Researcher: The target is a bacterial gamma-butyrobetaine hydroxylase-like N-terminal domain-containing protein: MKITTISIFMSDLAIAWDDQTSGVIELKKLRKLCPCAFCSGEKDVFGNVYKGKRTLSENSYRLLRFEKVGLYGIRLFWADGHHDGIYTYEMLKSLTENEN

The starting binder is a nanobody: QVQLQESGGGLVQAGGSLRLSCTTSGFTYDIYLISWFRQAPGEEREFVGAIWWNVDRTYYADSVKGRFTISRDNAKNTFYLQMNSLKTEDTAVYYCAAPRSPFWGEGEDEYWGQGTQVTVSS

The two are predicted to dock like this:
């Protein structure tokens, strides 16, 4: 599956796919669900989840740009400098369907 | 070759209504966002509203919310700005704009129409 359109506008990210489906995701939701180890947490060998501390600002929810990663996802670059999360196409498609 | 052309402007009394059209042609990709802006003499261009393609998501400036509605007719490549309860402060040239690329962020270059004049008299 491929992204045919991505647009950043206002508080939203809009995506269209090569299967002719499309949707919009709120930028706040994307940031809150950032899949990087710092945001989503890491498990130790006992199954405990550890997350980094963070202070979020208005800039944490403002998306500057994106970058394709391999054939499977995109990296999002936030105005607070955070860019550690790689969002898979599968994750993005699930999020756009739920925003419907 | 790419064109956005606004139409439907004119003179209307306060409290009246107008419907603007933005007709698109010559694009090499599916248009997924149309924005409306306006500019009164001596003022900066002001955002009015926008609509996404294939998603029922619209955006409106606070000054027009509840009075203006954006819609589209995909079969005619035409987008509409329905303006109701018009006020004299709505007098401006109205423009539509579309992204120049399928991979686009707010603040990047857009295609613009030539504008259509709306004049609201008291």
């Amino acid at each position: 599956m491929k992204i045919t359109t991505i647009s950043i506008f206002m508080s939203d990210l809009a995506i269209a796919w090569d299967d002719q489906t499309s949707g919009v995701i709120e930028l706040k939701k994307l940031r809150k669900l950032c899949p990087c180890a710092f945001c989503s947490g890491e498990k130790d060998v006992f199954g405990n989840v550890y997350k980094g501390k963070r202070t979020l600002s208005e800039n944490s929810y403002r998306l500057l740009r994106f970058e394709k990663v391999g054939l499977y996802g995109i990296r999002l670059f936030w105005a607070d400098g955070h860019h550690d999360g790689i969002y898979t196409y599968e994750m993005l498609k699930s999020l756009t369907e739920n925003e419907n | 070759q790419v064109q956005l052309q606004e139409s439907g402007g004119g003179l209307v009394q306060a409290g009246g209504s107008l419907r603007l059209s933005c007709t698109t042609s010559g694009f090499t990709y599916d248009i997924y966002l149309i924005s409306w802006f306006r500019q009164a003499p001596g003022e900066e261009r002001e955002f009015v509203g926008a609509i996404w393609w294939n998603v029922d998501r619209t955006y409106y400036a606070d000054s027009v919310k509840g009075r203006f509605t954006i819609s589209r007719d995909n079969a005619k490549n035409t987008f509409y700005l329905q303006m109701n309860s018009l006020k004299t402060e709505d007098t401006a040239v109205y423009y539509c704009a579309a992204p120049r690329s399928p991979f686009w962020g707010e603040g990047e270059d857009e295609y613009w129409g030539q504008g259509t004049q709306v004049t609201v008299s008291s």

Where do they meet?

Modeller: Mostly along the target's strands. The binder's CDR3 makes backbone hydrogen bonds with target I6 and I8, several binder side chains surround target F9, and binder R57 forms a salt bridge with target D12. Numbering is sequential along each chain, not an antibody scheme. All structures and outcomes here are computed, not measured.

Researcher: The first step swaps W to F at position 52 in CDR2 and E to P at position 106 in CDR3. W52 touches target S7, F9, A14 and V24; E106 touches target F9 and hydrogen-bonds to the I8 and M10 backbones. Is binding enhanced?

Modeller: No, it is predicted to be essentially unaltered, so the starting design remains the parent. F52 keeps the same partners, suggesting a smaller ring can serve. P106 rests against target I8 without the hydrogen bonds.

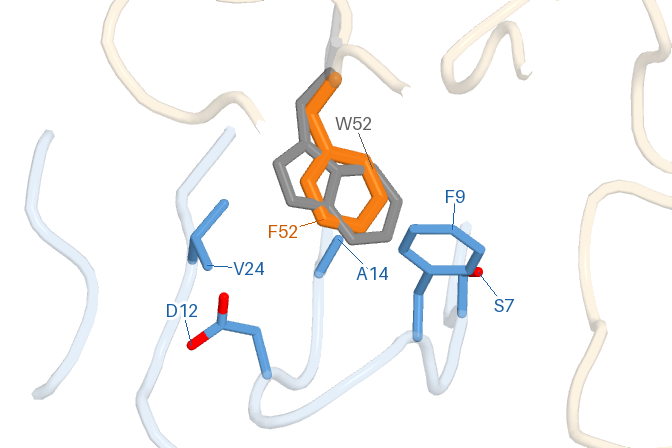
W to F at position 52 near target S7, F9, D12, A14 and V24, with the old side chain gray, the new orange and the target blue. Only one of the repeated predictions is pictured each time, with dashes for its possible hydrogen bonds; some don't hold up in repeat predictions, and the text doesn't count them.

Researcher: G105 in CDR3 only grazes target I8. How would you describe the impact of G to Y at position 105?

Modeller: Positive, most likely, and this becomes the parent. Tyrosine lies against target I8, L64, R65 and F66 and hydrogen-bonds to the F66 backbone, probably covering surface that glycine leaves bare.

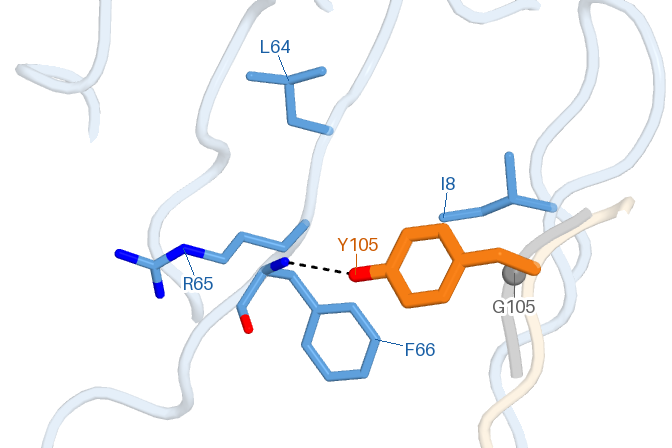
G to Y at position 105, with target I8, L64, R65 and F66.

Researcher: Take L to A at position 33 in CDR1, with E to P at position 106. L33 touches target F9, and E106 spans target I8 to M10. Would this beat the parent?

Modeller: Probably not; it would fall far short. No reliable pose emerges to explain why. Since the proline was tolerated in an earlier pairing, suspicion falls on shortening L33.

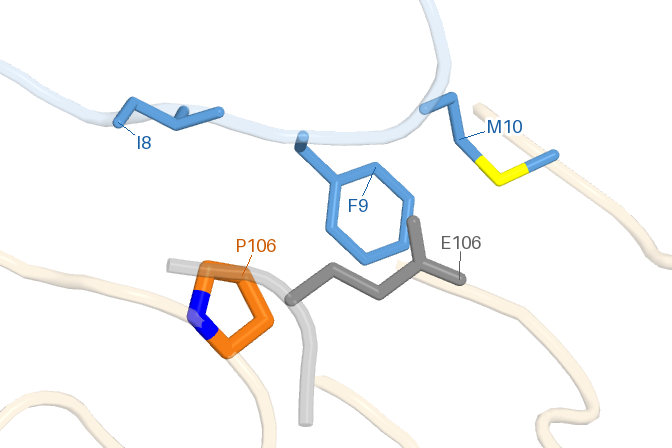
E to P at position 106, with target I8, F9 and M10.

Researcher: R57 in CDR2 pairs with target D12 and now touches V24. Suppose we swap R to S at position 57. Is the binder poorer?

Modeller: Yes, far poorer in the prediction, and its placement becomes uncertain. Serine is short and neutral, so losing the salt bridge is a plausible cause.

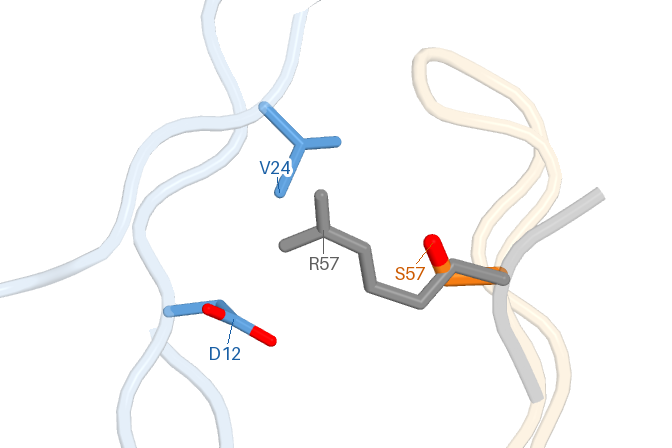
R to S at position 57, laid onto the parent's pose, with target D12 and V24.

Researcher: Y59 in CDR2 contacts target F9 and M10 and hydrogen-bonds to D12. Would Y to E at position 59 be preferred over the parent?

Modeller: No, the parent is predicted to bind better. Glutamate only brushes target F9 and M10, and its charge probably suits neither those nonpolar groups nor acidic D12.

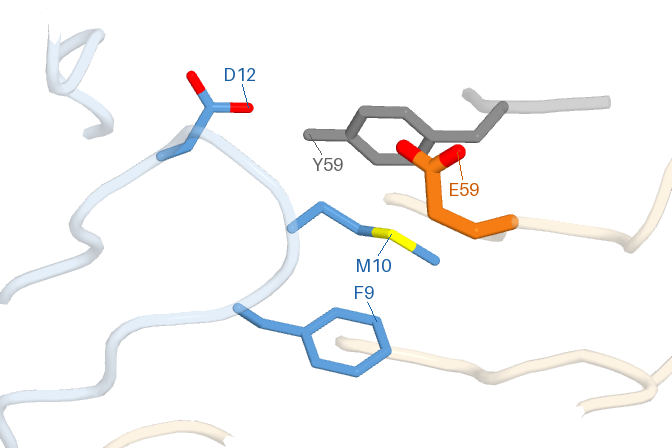
Y to E at position 59, with target F9, M10 and D12.

Researcher: Next come Y to I at position 105 and E to Q at position 106. Y105 covers target I8 and L64 to F66, while E106 runs along target I8 to M10. Is binding enhanced?

Modeller: Yes, as modelled, and both swaps carry forward. I105 meets target I8, L63 and L64, and Q106 keeps glutamate's contacts. Isoleucine may fit this nonpolar patch better, or removing a negative charge may help; the step cannot separate the two.

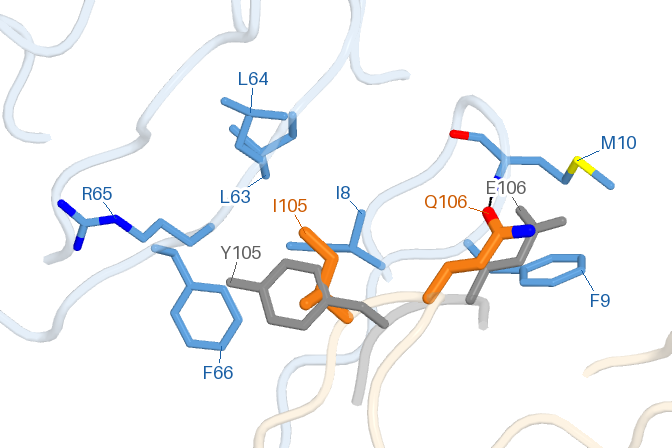
Y to I at position 105 and E to Q at position 106, with target I8 to M10 and L63 to F66.

Researcher: L33 leans on target F9. What is the impact of L to G at position 33 alone?

Modeller: Strongly negative, most likely. Glycine makes no lasting contact, and neighbouring CDR1 contacts with target T4 and T5 rearrange. Leucine seems to supply an important part of the enclosure around target F9.

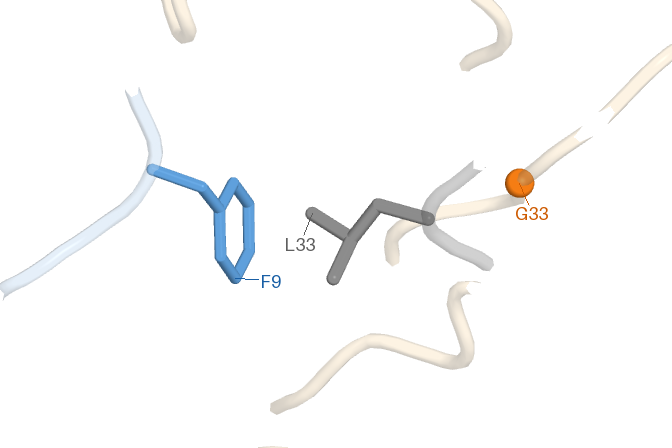
L to G at position 33, with target F9.

Researcher: Q106 touches target F9 and bonds to the I8 and M10 backbones. If built, would Q to W at position 106 beat the parent?

Modeller: Probably not; it would fall short. Tryptophan retains the target I8 and F9 contacts but loses the M10 hydrogen bond, which a slimmer polar side chain apparently makes more easily.

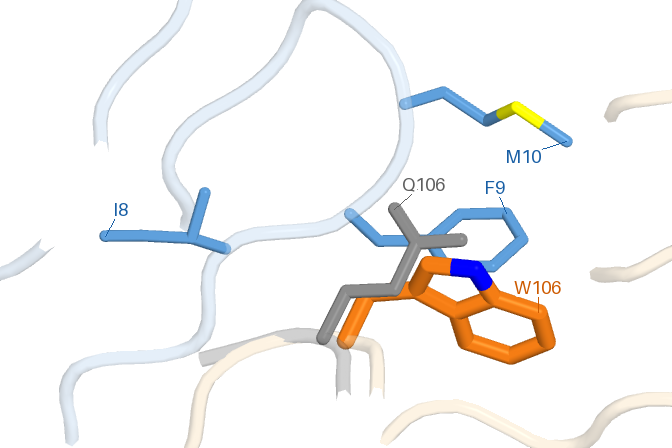
Q to W at position 106, with target I8, F9 and M10.

Researcher: Suppose we combine Y to R at position 59 with P to A at position 102 in CDR3. Y59 engages target F9, M10 and D12; P102 pairs with the target I6 backbone. Is the binder poorer?

Modeller: Yes, it is expected to be. R59 keeps target M10 and forms a salt bridge with D12 but leaves F9, while A102 keeps its backbone bond. The charge pair may not repay the lost packing, though alanine could also loosen CDR3.

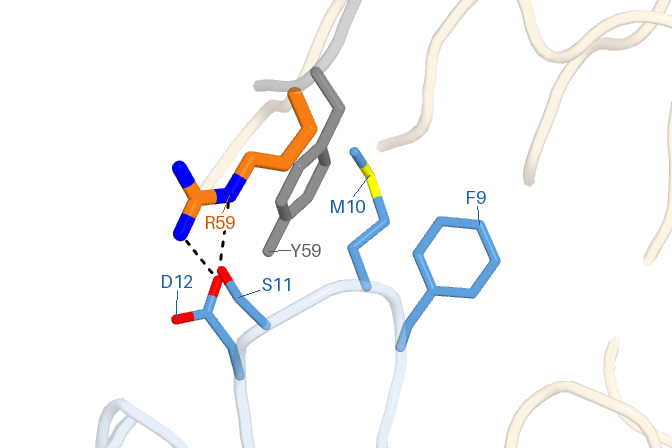
Y to R at position 59, with target F9, M10, S11 and D12.

Researcher: L33 contacts target F9, and P99 in CDR3 skims target S7. Would L to Y at position 33 with P to T at position 99 be preferred?

Modeller: No, the parent's predicted binding is far better. Y33 still reaches target F9 and T99 holds nothing steadily, but the binder shifts and loses P102's bond to target I6. Crowding by tyrosine or a reshaped CDR3 could be responsible.

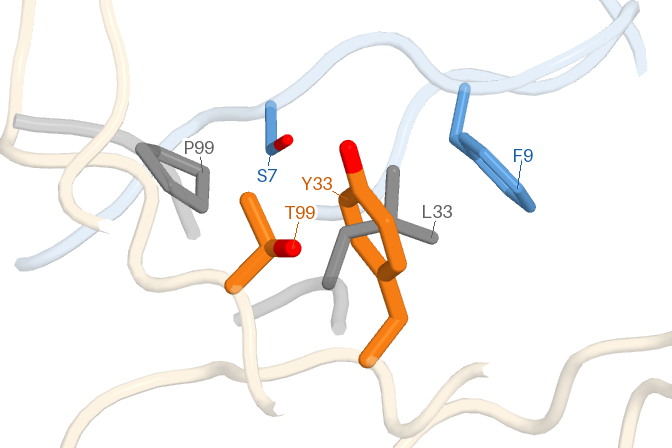
L to Y at position 33 and P to T at position 99, with target S7 and F9.

Researcher: Consider Y to F at position 59 with W to M at position 104 in CDR3. Y59 meets target F9, M10 and D12; W104 touches target S7 and F9 and pairs with the I6 and I8 backbones. Is binding enhanced?

Modeller: No, predicted binding is greatly diminished. F59 keeps its packing without the target D12 bond, while M104 keeps its backbone bonds without the packing. Losing tryptophan's broad ring may be the larger cost, but neither swap is isolated.

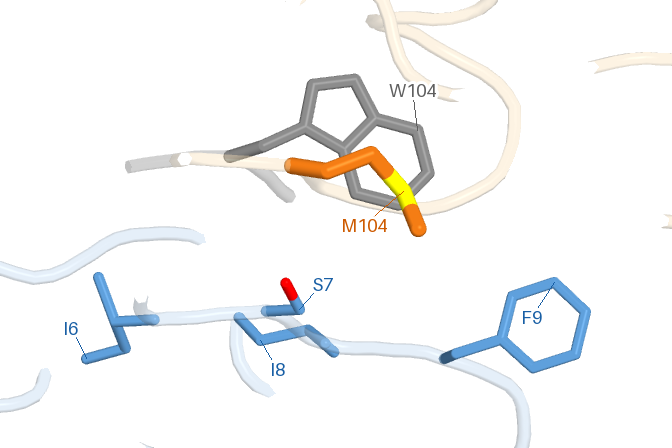
W to M at position 104, with target I6, S7, I8 and F9.

Researcher: Y29 in CDR1 grazes target T5, and Y59 sits against target F9, M10 and D12. What is the impact of Y to P at position 29 plus Y to E at position 59?

Modeller: Strongly negative, most likely. The pose moves, P29 has no stable partner, and E59 touches target F9 but lies close to D12. Repulsion between those acids probably contributes, and proline may distort CDR1.

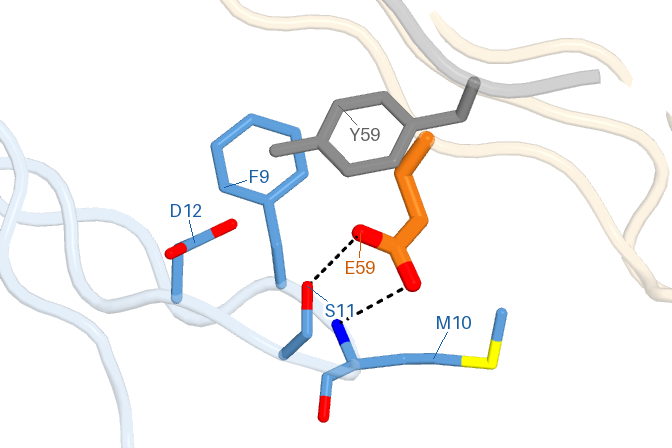
Y to E at position 59, with target F9, M10, S11 and D12.

Researcher: Given those same Y59 contacts, would Y to V at position 59 beat the parent?

Modeller: Probably not; they'd be even, so tyrosine stays. Valine touches target F9 and M10 without bonding to D12, suggesting that nonpolar contact matters more here than the hydroxyl.

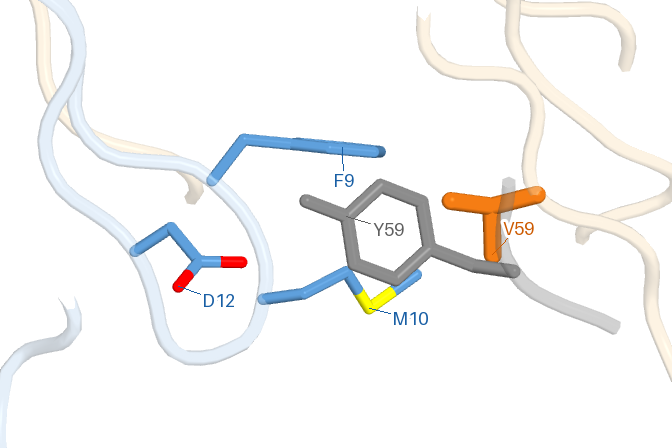
Y to V at position 59, with target F9, M10 and D12.

Researcher: D30 in CDR1 hydrogen-bonds to target T4 and T5. Suppose we swap D to P at position 30. Is the binder poorer?

Modeller: No, it is predicted to be about as good, and the parent stands. Proline loses both bonds, while binder Y32 gains target T5, A16 and S22. Either the bonds add little or the rearrangement compensates.

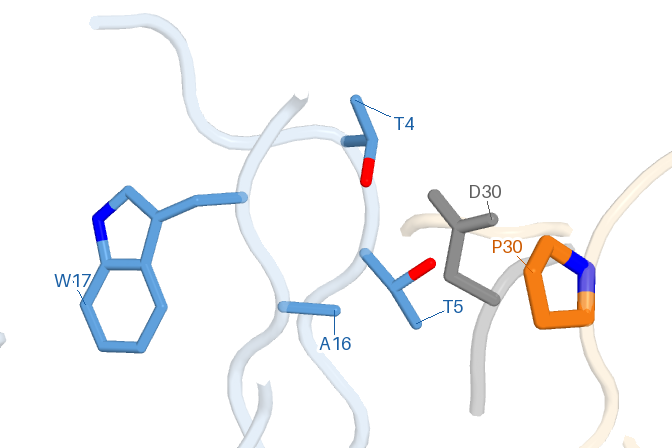
D to P at position 30, with target T4, T5, A16 and W17.

Researcher: Y29 hardly reaches target T5. Would Y to R at position 29 be preferred?

Modeller: No; neither is predicted to bind better, so Y29 stays. Arginine finds no steady partner, as fits a peripheral position.

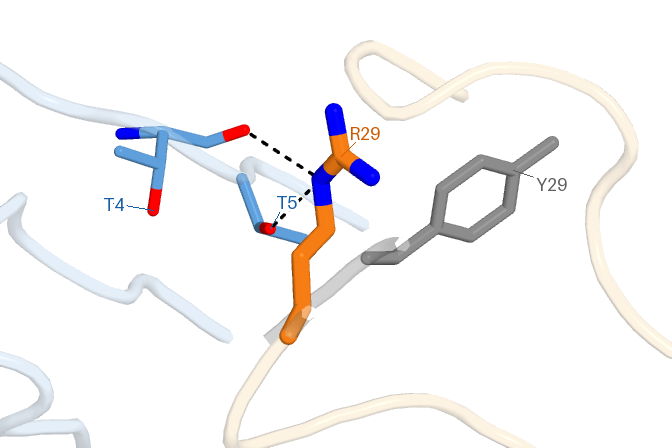
Y to R at position 29, with target T4 and T5.

Researcher: Now take I to L at position 31 in CDR1 and W to S at position 53 in CDR2. I31 touches target T5, A14 and S22, while W53 has no regular contact. Is binding enhanced?

Modeller: Yes, in the prediction, and this becomes the parent. L31 lies against target T5, A14, I15 and A16, and S53 stays off the target. Leucine's branching may fit that strand better, although removing tryptophan could help indirectly: binder V55 gains contact with target S22.

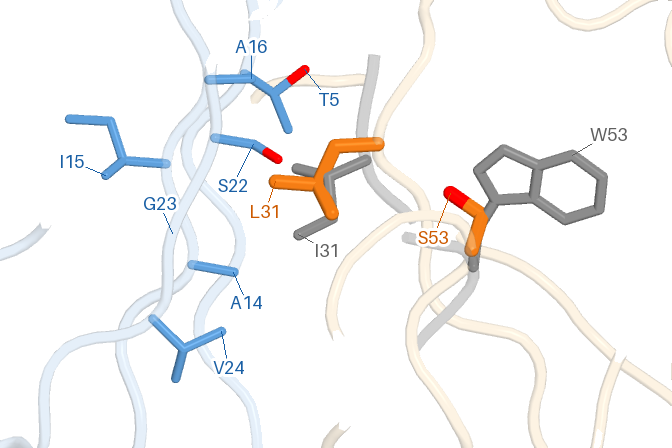
I to L at position 31 and W to S at position 53, with target T5, A14 to A16 and S22 to V24.

Researcher: With L31 against target T5 and A14 to A16, would L to Y at position 31 beat the parent?

Modeller: Probably not; it would fall short. Tyrosine only skims target T5, and binder V55 loses target S22 and G23. The ring may be too large for leucine's place.

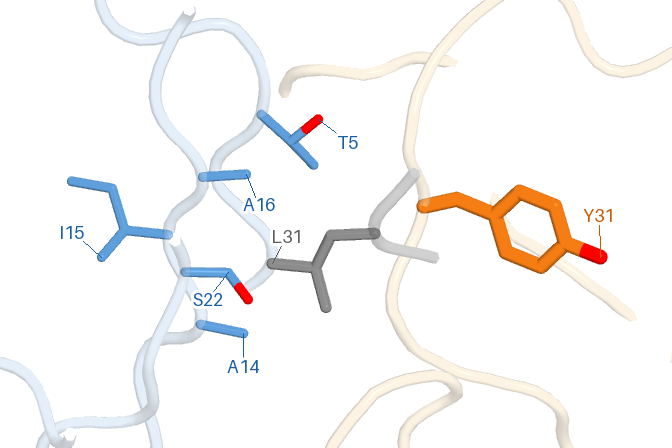
L to Y at position 31, with target T5, A14, I15, A16 and S22.

Researcher: W52 touches target S7, F9 and A14; F103 in CDR3 covers target I3 to I6, F66 and K68. Suppose we swap W to K at position 52 and F to L at position 103. Is the binder poorer?

Modeller: Yes, far poorer as modelled. K52 keeps those neighbours, adding hydrogen bonds to the target backbone and a salt bridge with target D12. L103 loses target I3, T4 and K68, and binder L31 loses most of its contacts. Burying a charge and shrinking both aromatic side chains could each outweigh the new bonds.

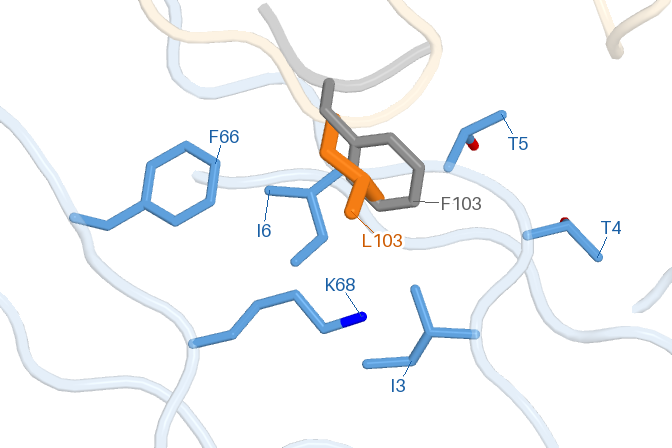
F to L at position 103, with target I3 to I6, F66 and K68.

Researcher: Which design is best overall?

Modeller: The one with I to L at position 31, W to S at position 53, G to I at position 105 and E to Q at position 106. It is predicted to bind far better than the start, with a confidently modelled interface: QVQLQESGGGLVQAGGSLRLSCTTSGFTYDLYLISWFRQAPGEEREFVGAIWSNVDRTYYADSVKGRFTISRDNAKNTFYLQMNSLKTEDTAVYYCAAPRSPFWIQGEDEYWGQGTQVTVSS

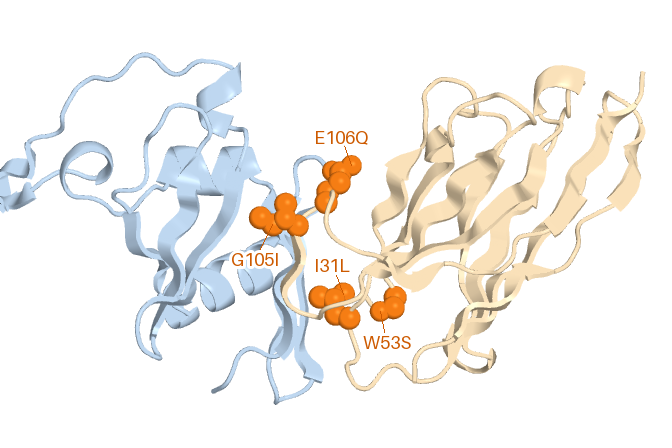
The final complex, with the target pale blue, the binder pale orange and side chains that differ from the start as orange spheres.

Researcher: What does this target want from a binder?

Modeller: The predictions favor a CDR3 whose backbone pairs with target I6 and I8, carrying aromatic F103 and W104, a substantial hydrophobic side chain at 105, and a slim polar one at 106 that reaches the target M10 backbone. Around target F9, they favor binder L33, an aromatic at 52, and nonpolar contact from tyrosine or valine at 59. They also favor binder R57 opposite target D12 and L31 against target A14 to A16. The evidence for 52, 103 and 104 comes only from paired swaps, while 29 and 30 look tolerant.

They argue against shrinking binder L33 or R57, placing large rings at 31 or 106, and putting a charge at 59, particularly an acid. Neither variant that trades an aromatic ring for a new salt bridge with target D12 is predicted to bind as well as its parent.